# Tuning a nanobody against the RNA chaperone ProQ

Target, ProQ: MENSEKLKNSKEVIAYLAERFPACFIANGEAKPLKIGIFQDLAERMAEDPKVSKTLLRTALRQYTSSWRYLHGLKAGMSRVDLDGNPCGELTQEHIDHAKQALKDSKEKVFGPRKEKPAGKKPRPRVKKVDPAKLAVEQNVKVLLGKSPVPATIKEVTRDDVQVELKTGMSVRVKFDHIVL

Starting nanobody: QVQLVESGGGLVQPGGSLRLSCVASGFSEIFKYDIMMGWFRQAPGKEREGLSLILPGDGPDTSYSDSVKGRFTISRDNAKNTVYLQMNSLKPEDTAVYYCVAAEGNARYYRRYWGQGTQVTVSS

In silico complex, binder last:
Amino acid sequence: MENSEKLKNSKEVIAYLAERFPACFIANGEAKPLKIGIFQDLAERMAEDPKVSKTLLRTALRQYTSSWRYLHGLKAGMSRVDLDGNPCGELTQEHIDHAKQALKDSKEKVFGPRKEKPAGKKPRPRVKKVDPAKLAVEQNVKVLLGKSPVPATIKEVTRDDVQVELKTGMSVRVKFDHIVL
Amino acid sequence: QVQLVESGGGLVQPGGSLRLSCVASGFSEIFKYDIMMGWFRQAPGKEREGLSLILPGDGPDTSYSDSVKGRFTISRDNAKNTVYLQMNSLKPEDTAVYYCVAAEGNARYYRRYWGQGTQVTVSS
Repeated sequence: MENSEKLKNSKEVIAYLAERFPACFIANGEAKPLKIGIFQDLAERMAEDPKVSKTLLRTALRQYTSSWRYLHGLKAGMSRVDLDGNPCGELTQEHIDHAKQALKDSKEKVFGPRKEKPAGKKPRPRVKKVDPAKLAVEQNVKVLLGKSPVPATIKEVTRDDVQVELKTGMSVRVKFDHIVL
Repeated sequence: QVQLVESGGGLVQPGGSLRLSCVASGFSEIFKYDIMMGWFRQAPGKEREGLSLILPGDGPDTSYSDSVKGRFTISRDNAKNTVYLQMNSLKPEDTAVYYCVAAEGNARYYRRYWGQGTQVTVSS
């Protein structure tokens, strides 16, 4: 089959998925929580479909599940749906909390990185899981700078952040929520 | 073409109320449920400040700045692509140009669109 049948982008793939699996992927209205592992089901059901590839499906699924509409729909008491719309598990509180945090972060981006501040007033620091009182100079920790934590040594602890030195010798200033003990 | 049209501004006495409306058009039908809407204002000589945002969905998922929390209420009519800002207990400090904002996208990527603004003046 010619590659001209392939859909071009995630937007087209999502619309196609809503057409093929209307009880699962919602084109209009609030989205339903999806089965954990639904990508494998999609890949199997669409293995012979010339319009999509595993890469297109994976990218489209990531876009669908990261949308504000999807995250807003993750509520307590709801069941996940499979491709045919059958209930197949309950949302965990952990997933609901993660979705709420993702929505909050998105609202802050759109709303602006800072609320109105009087002149001279400092932004509020983000307080995270690590207790600053447990951090010490020359302590070995890990720091989230990318996909995985990297080893670092604390060089300075301030009220708002931490200066660390990486094994490469590079010095980096990070917020407390980037420290892993 | 995305368009946002504000209405409902004007002159009001301290302690009074106004209701602003913003009609959004030009979004595709399939993505209108991904649209976050809200209000910003800019007083003379000040930075533009965010006041309130609302997500689409069945219930109101809203946010308010501390300066207006408890006095302003955002609401949305998804069938009309319209957002409202009910402003109560208005103070002279609320005098500003009020802007409707719409954001299209998702948690990884979004774009903002702005209305032309509507003047609200709170004065005796």

The site is mostly helical. On the target, W68, V110 and F111 offer nonpolar surface, K11, R62, R69 and K107 carry positive charge, and a loop presents N28 to E30. The nanobody meets them mainly through its three binding loops, CDR1, CDR2 and CDR3.

All structures and binding outcomes here are computed, not measured. Numbering is sequential along each chain, with no antibody scheme. Mutations are always in the binder, and each trial is built on, and compared with, the best design so far.

## CDR1 and CDR2 beside target R69 and H72

Does the Y33F/L53I variant lose affinity for the target?

Prediction: No, affinity is about the same, and the starting design stays. Without its hydroxyl, CDR1 residue 33 still lies against target G29 and R69, trading N28 for E30 as the pose shifts. In CDR2, isoleucine touches target K107 and F111, as leucine does.

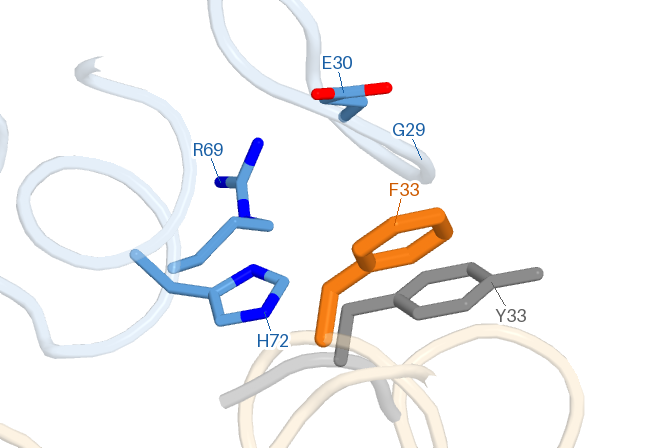
Y33F near target G29, E30, R69 and H72, with the old side chain gray, the new one orange and target residues blue. Here and below, any dashes link polar atoms that lie close in one sampled model; some don't hold up in repeat predictions, and the text doesn't count them.

Will the target be bound less tightly after Y33L/G57T?

Prediction: No, more tightly, and both mutations carry forward. Binder L33 keeps target N28 and R69 but gives up G29. In CDR2, threonine rests against target H72, which glycine only grazes, and elsewhere binder E104 gains a salt bridge to target K11. The added side chain at 57 may help, though neither mutation is tested alone.

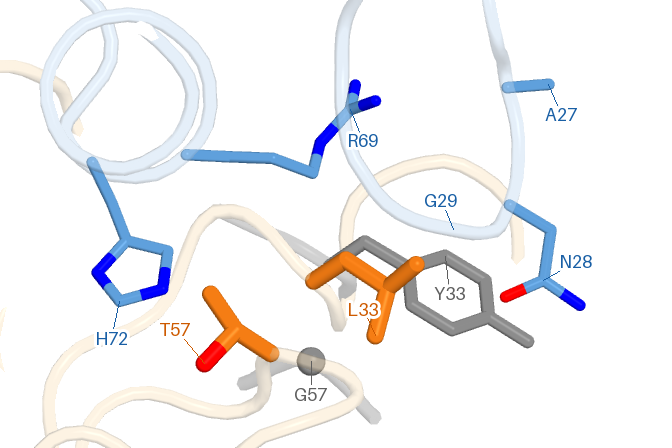
Y33L/G57T with target N28, G29, R69 and H72.

What does D34K/T57S do to affinity for the target?

Prediction: It reduces affinity sharply, and the pair is discarded. Binder D34 forms a salt bridge with target R69, whereas lysine sets one positive charge beside another. The pose shifts and CDR1 loses contact with target K11, A15 and N28. Serine still reaches target H72, so repulsion is the likelier cause.

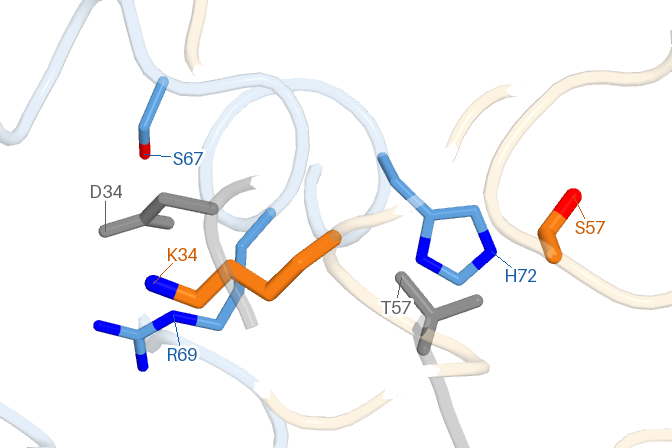
D34K/T57S with target S67, R69 and H72.

Does I30T/K32R/T57V/R108N cost the binder affinity?

Prediction: No, affinity is roughly preserved, and the best design so far stands. Binder residue 30 lets go of target A15, and residue 32 has no steady partner either way. Valine keeps target H72 and adds R69. In CDR3, asparagine removes a positive charge near target R62 but only skims S66. Gains and losses may cancel.

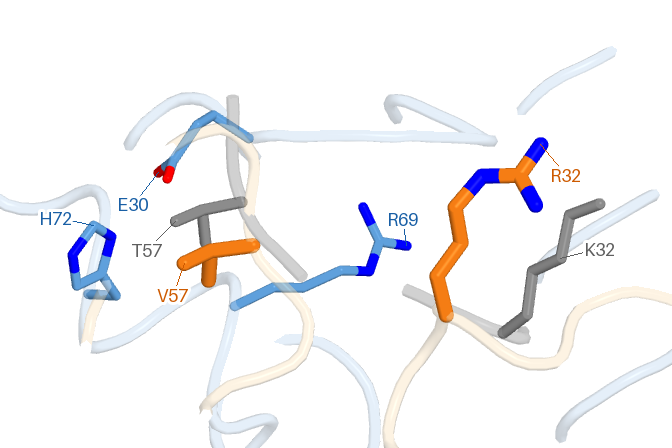
T57V and K32R with target E30, R69 and H72.

## CDR3 and the surface around target W68

Is the target held less tightly after L53V/Y110R?

Prediction: Yes, less tightly, so neither mutation is kept. Binder Y110 lies against target W68, K109 and V110 and hydrogen-bonds to the K109 backbone. Arginine makes no lasting contact, perhaps because its charge suits this lysine-rich helix poorly. Valine at 53 retains target K107 and F111.

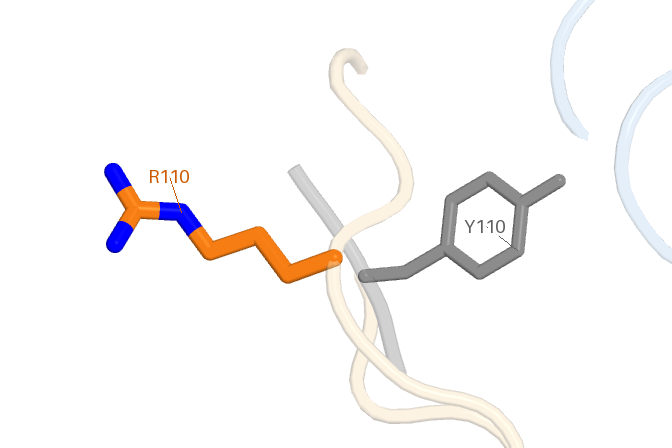
Y110R, with no target residue near enough to be drawn.

How does D34Y/G105M affect affinity?

Prediction: It lowers affinity greatly, and the variant is dropped. Beforehand, binder D34 pairs with target R69 and binder G105 just brushes target W68. The variant has no reliable pose, so its contacts cannot explain the loss. Methionine might crowd a spot suited to glycine.

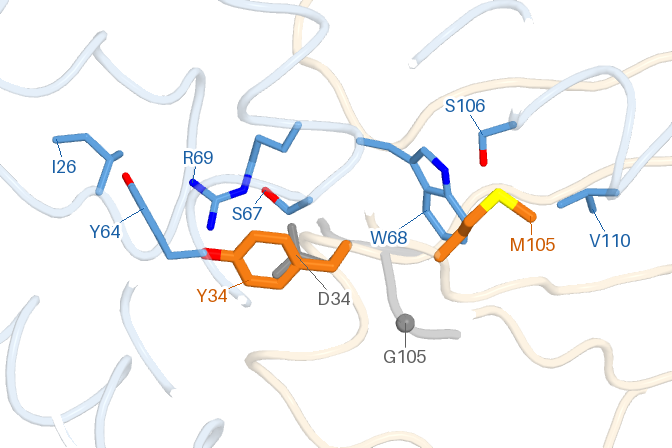
D34Y/G105M laid onto the earlier design's pose, near target S67, W68, R69 and V110.

Does the L33Y/T57V/R108Y/Y110L variant lose affinity?

Prediction: No, it stays about level and is not adopted. Binder residue 33 trades target R69 for G29, and valine keeps target H72. Tyrosine at 108 retains target S66 without the charge conflict at R62. Leucine at 110 loses the backbone hydrogen bond but covers the same target residues, suggesting that this bond is dispensable, although new hydrogen bonds from binder N106 may compensate.

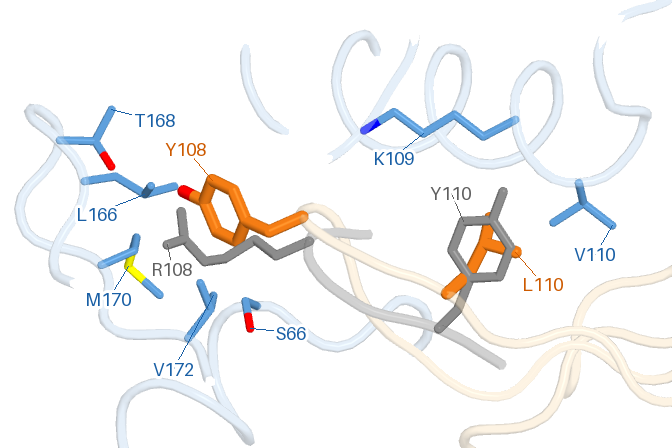
Y110L and R108Y with target S66, K109 and V110.

## The target loop, H72 and K107

Will binding be looser after F31Y/K32I/L33Y/T57G?

Prediction: Yes, looser, and the set is rejected. Binder residue 31 leaves target K11, binder residue 33 swaps target N28 for G29, and binder residue 32 remains unengaged. Glycine at 57 scarcely reaches target H72, and in the shifted pose binder D61 loses its hydrogen bond to that histidine. Weaker contact at either target K11 or H72 could be responsible.

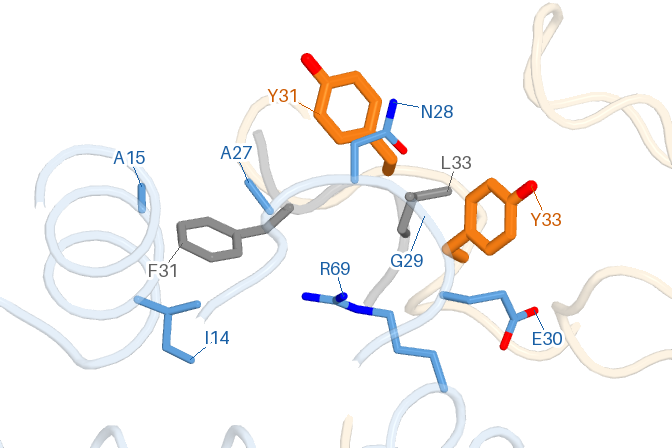
L33Y and F31Y with target I14, A15, N28, G29 and R69.

What happens to affinity with L53F/T57S?

Prediction: It falls, and the best design so far is unchanged. Phenylalanine still meets target K107 and F111, and serine adds a hydrogen bond to target H72. However, the pose moves, and binder D61 loses both its hold on target H72 and its salt bridge to K107. The bulkier ring may displace CDR2.

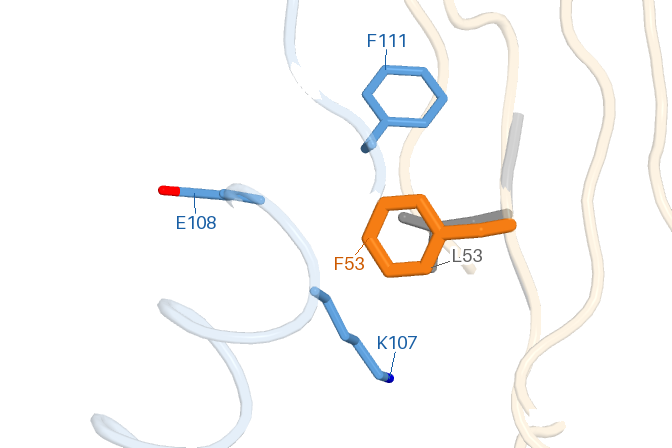
L53F with target K107, E108 and F111.

Does D34N/D61L/G105A/A107S give up affinity?

Prediction: Yes, a great deal, and none of it is kept. The mutations remove the charges that pair with target R69 and K107. They also enlarge binder G105, beside target W68, and binder A107, whose backbone bonds to that of target S66. No dependable pose emerges, so the cause stays uncertain.

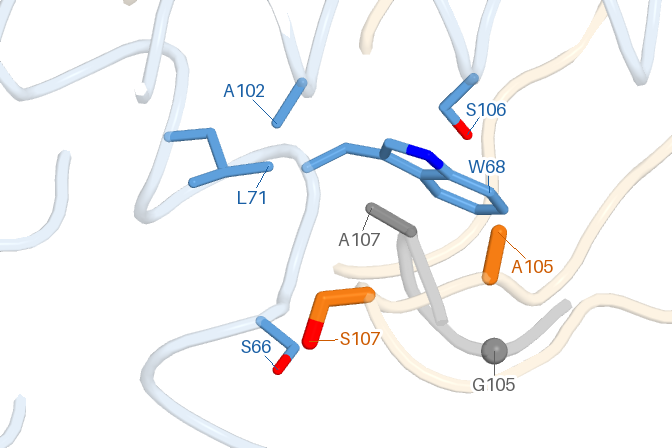
A107S and G105A laid onto the earlier design's pose, near target S66, W68 and S106.

## CDR3 from target R62 to V110

Will ProQ be bound less tightly after L33Y/R108E?

Prediction: No, more tightly, making this the best design so far. Arginine at 108 sits near the like charge of target R62, whereas glutamate forms a salt bridge with it and hydrogen-bonds to target S66. The restored binder Y33 touches target N28 and G29, leaving R69. Charge reversal is the more plausible source of the gain, though it is not isolated.

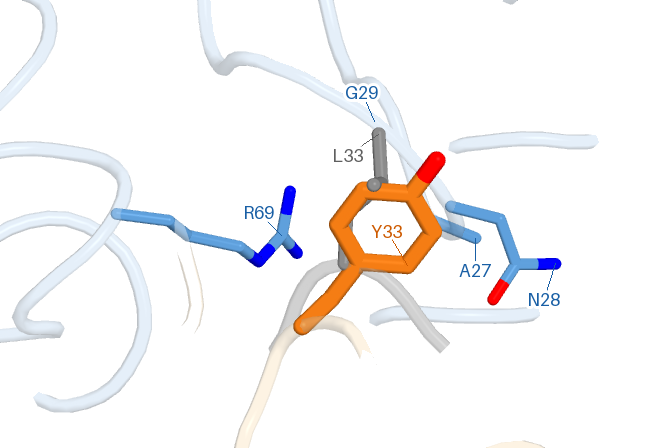
L33Y with target A27, N28, G29 and R69.

What does L53Q/Y110A do to affinity?

Prediction: It leaves affinity much as it is, and the pair is set aside. Glutamine keeps the contacts with target K107 and F111. Alanine holds only target W68, losing K109 and V110, while binder F31 picks up target I14 and A15. A large side chain at 110 seems optional here.

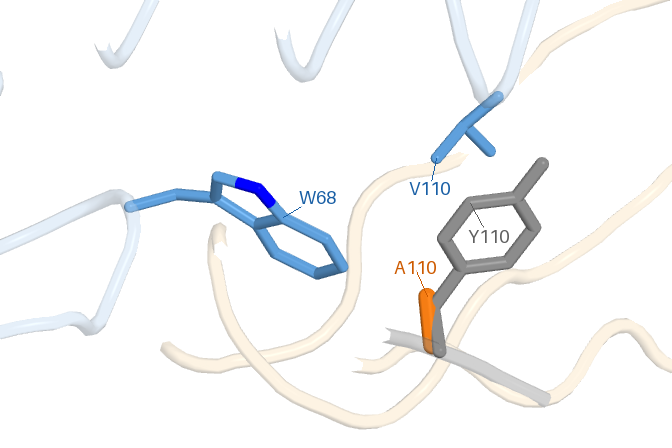
Y110A with target W68 and V110.

Is affinity lost in the L53Y/G105Y variant?

Prediction: Yes, affinity drops, and the variant goes no further. Tyrosine at 53 keeps target K107 and F111, and tyrosine at 105 settles against target W68 and S106. Yet the pose shifts, binder A107 loses its backbone bond to target S66, and binder M36 and A103 leave target V110. The added bulk may disrupt more than it supplies.

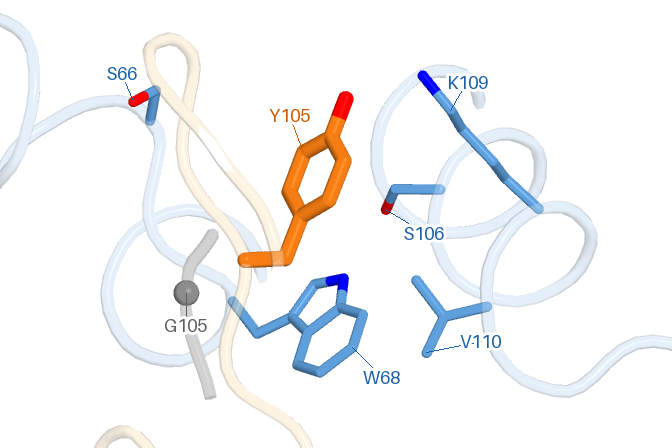
G105Y with target S66, W68, S106 and V110.

Does the binder hold on less tightly after D34S/Y110F?

Prediction: No, about equally tightly, so the best design so far remains. Serine gives up the salt bridge to target R69, while the shifted CDR1 gains hydrogen bonds to target K11 and Q63. Phenylalanine preserves the packing on target W68, K109 and V110 without tyrosine's hydrogen bond. The salt bridge therefore looks replaceable.

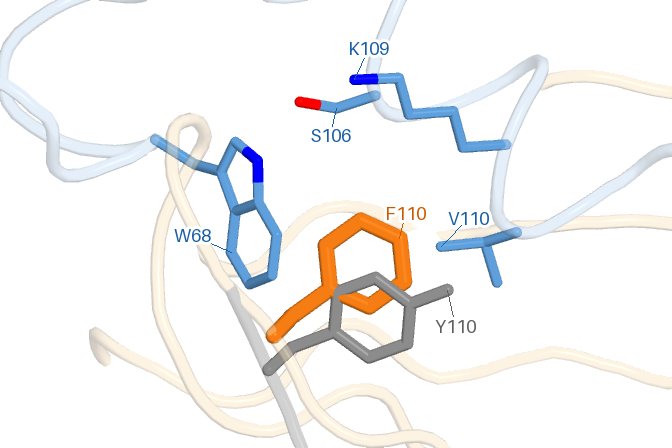
Y110F with target W68, S106, K109 and V110.

How does affinity respond to D34Y/T57V/Y109H/Y110F?

Prediction: It rises, and all four mutations carry forward. Binder residue 34 leaves target R69 to lie against K11, and in the new pose binder Y33 hydrogen-bonds to the target G29 backbone. Valine and phenylalanine keep their predecessors' packing, while histidine loses contact with target K122. No single mutation can be credited, but D34Y is evidently tolerated here, which casts suspicion on G105M in the earlier pairing.

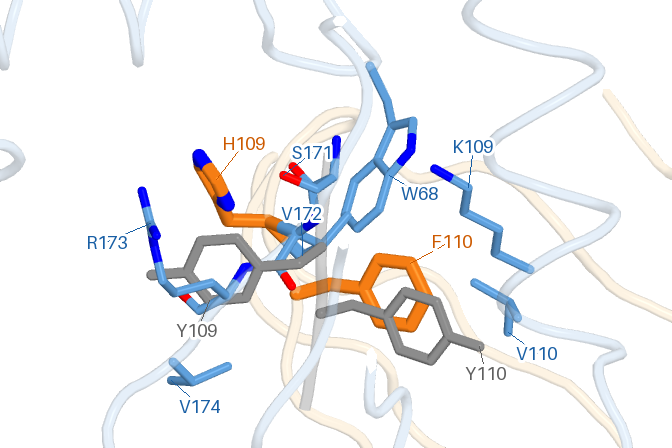
Y110F and Y109H with target W68, K109, V110 and V172.

Does the V57G/E108N/H109Y/F110V variant lose affinity?

Prediction: Yes, heavily, and it is not retained. Glycine loses target H72, and asparagine forfeits the salt bridge to target R62 and the hydrogen bond to S66. Although the pose shifts, valine at 110 keeps the same partners, and binder residue 109 stays unengaged. The loss probably comes from positions 57 and 108.

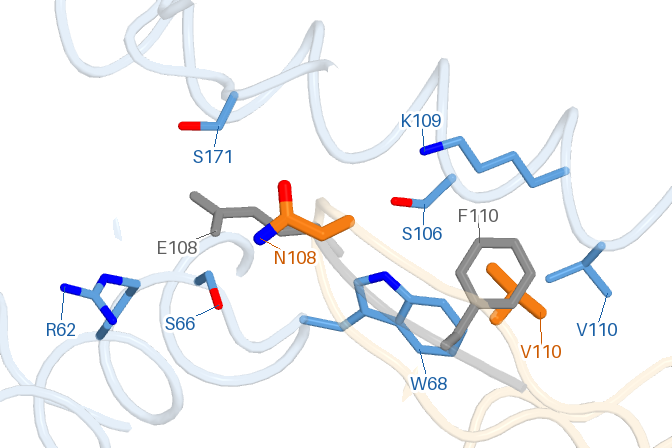
F110V and E108N with target R62, S66, W68, K109 and V110.

## The whole interface

The overall best design carries D34Y/G57V/R108E/Y109H/Y110F. It is predicted to bind far better than the starting nanobody, with a confidently modelled interface.

Final sequence: QVQLVESGGGLVQPGGSLRLSCVASGFSEIFKYYIMMGWFRQAPGKEREGLSLILPVDGPDTSYSDSVKGRFTISRDNAKNTVYLQMNSLKPEDTAVYYCVAAEGNAEHFRRYWGQGTQVTVSS

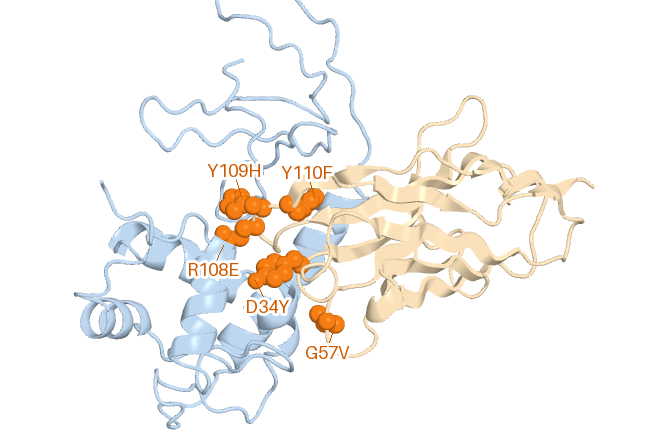
The final complex, with the target pale blue, the binder pale orange and side chains that differ from the start as orange spheres.

What does ProQ want from a binder?

The predictions favor acidic side chains facing its positive charges: binder E108 at target R62, binder E104 at target K11, and binder D61 at target K107 and H72. These accompany a nonpolar patch, where binder M36, F40, L53 and F110 cover target W68, V110 and F111.

They also favor threonine or valine at binder position 57, against target H72, and glycine at binder position 105, where every replacement comes in a weaker variant. Position 34 accepts aspartate, serine or tyrosine, and position 110 accepts uncharged side chains of several sizes, depending on the accompanying mutations.

The predictions disfavor lysine at 34, arginine at 110, aromatic rings at 53, and glycine or serine at 57. Because every trial combines mutations, each of these preferences remains an inference.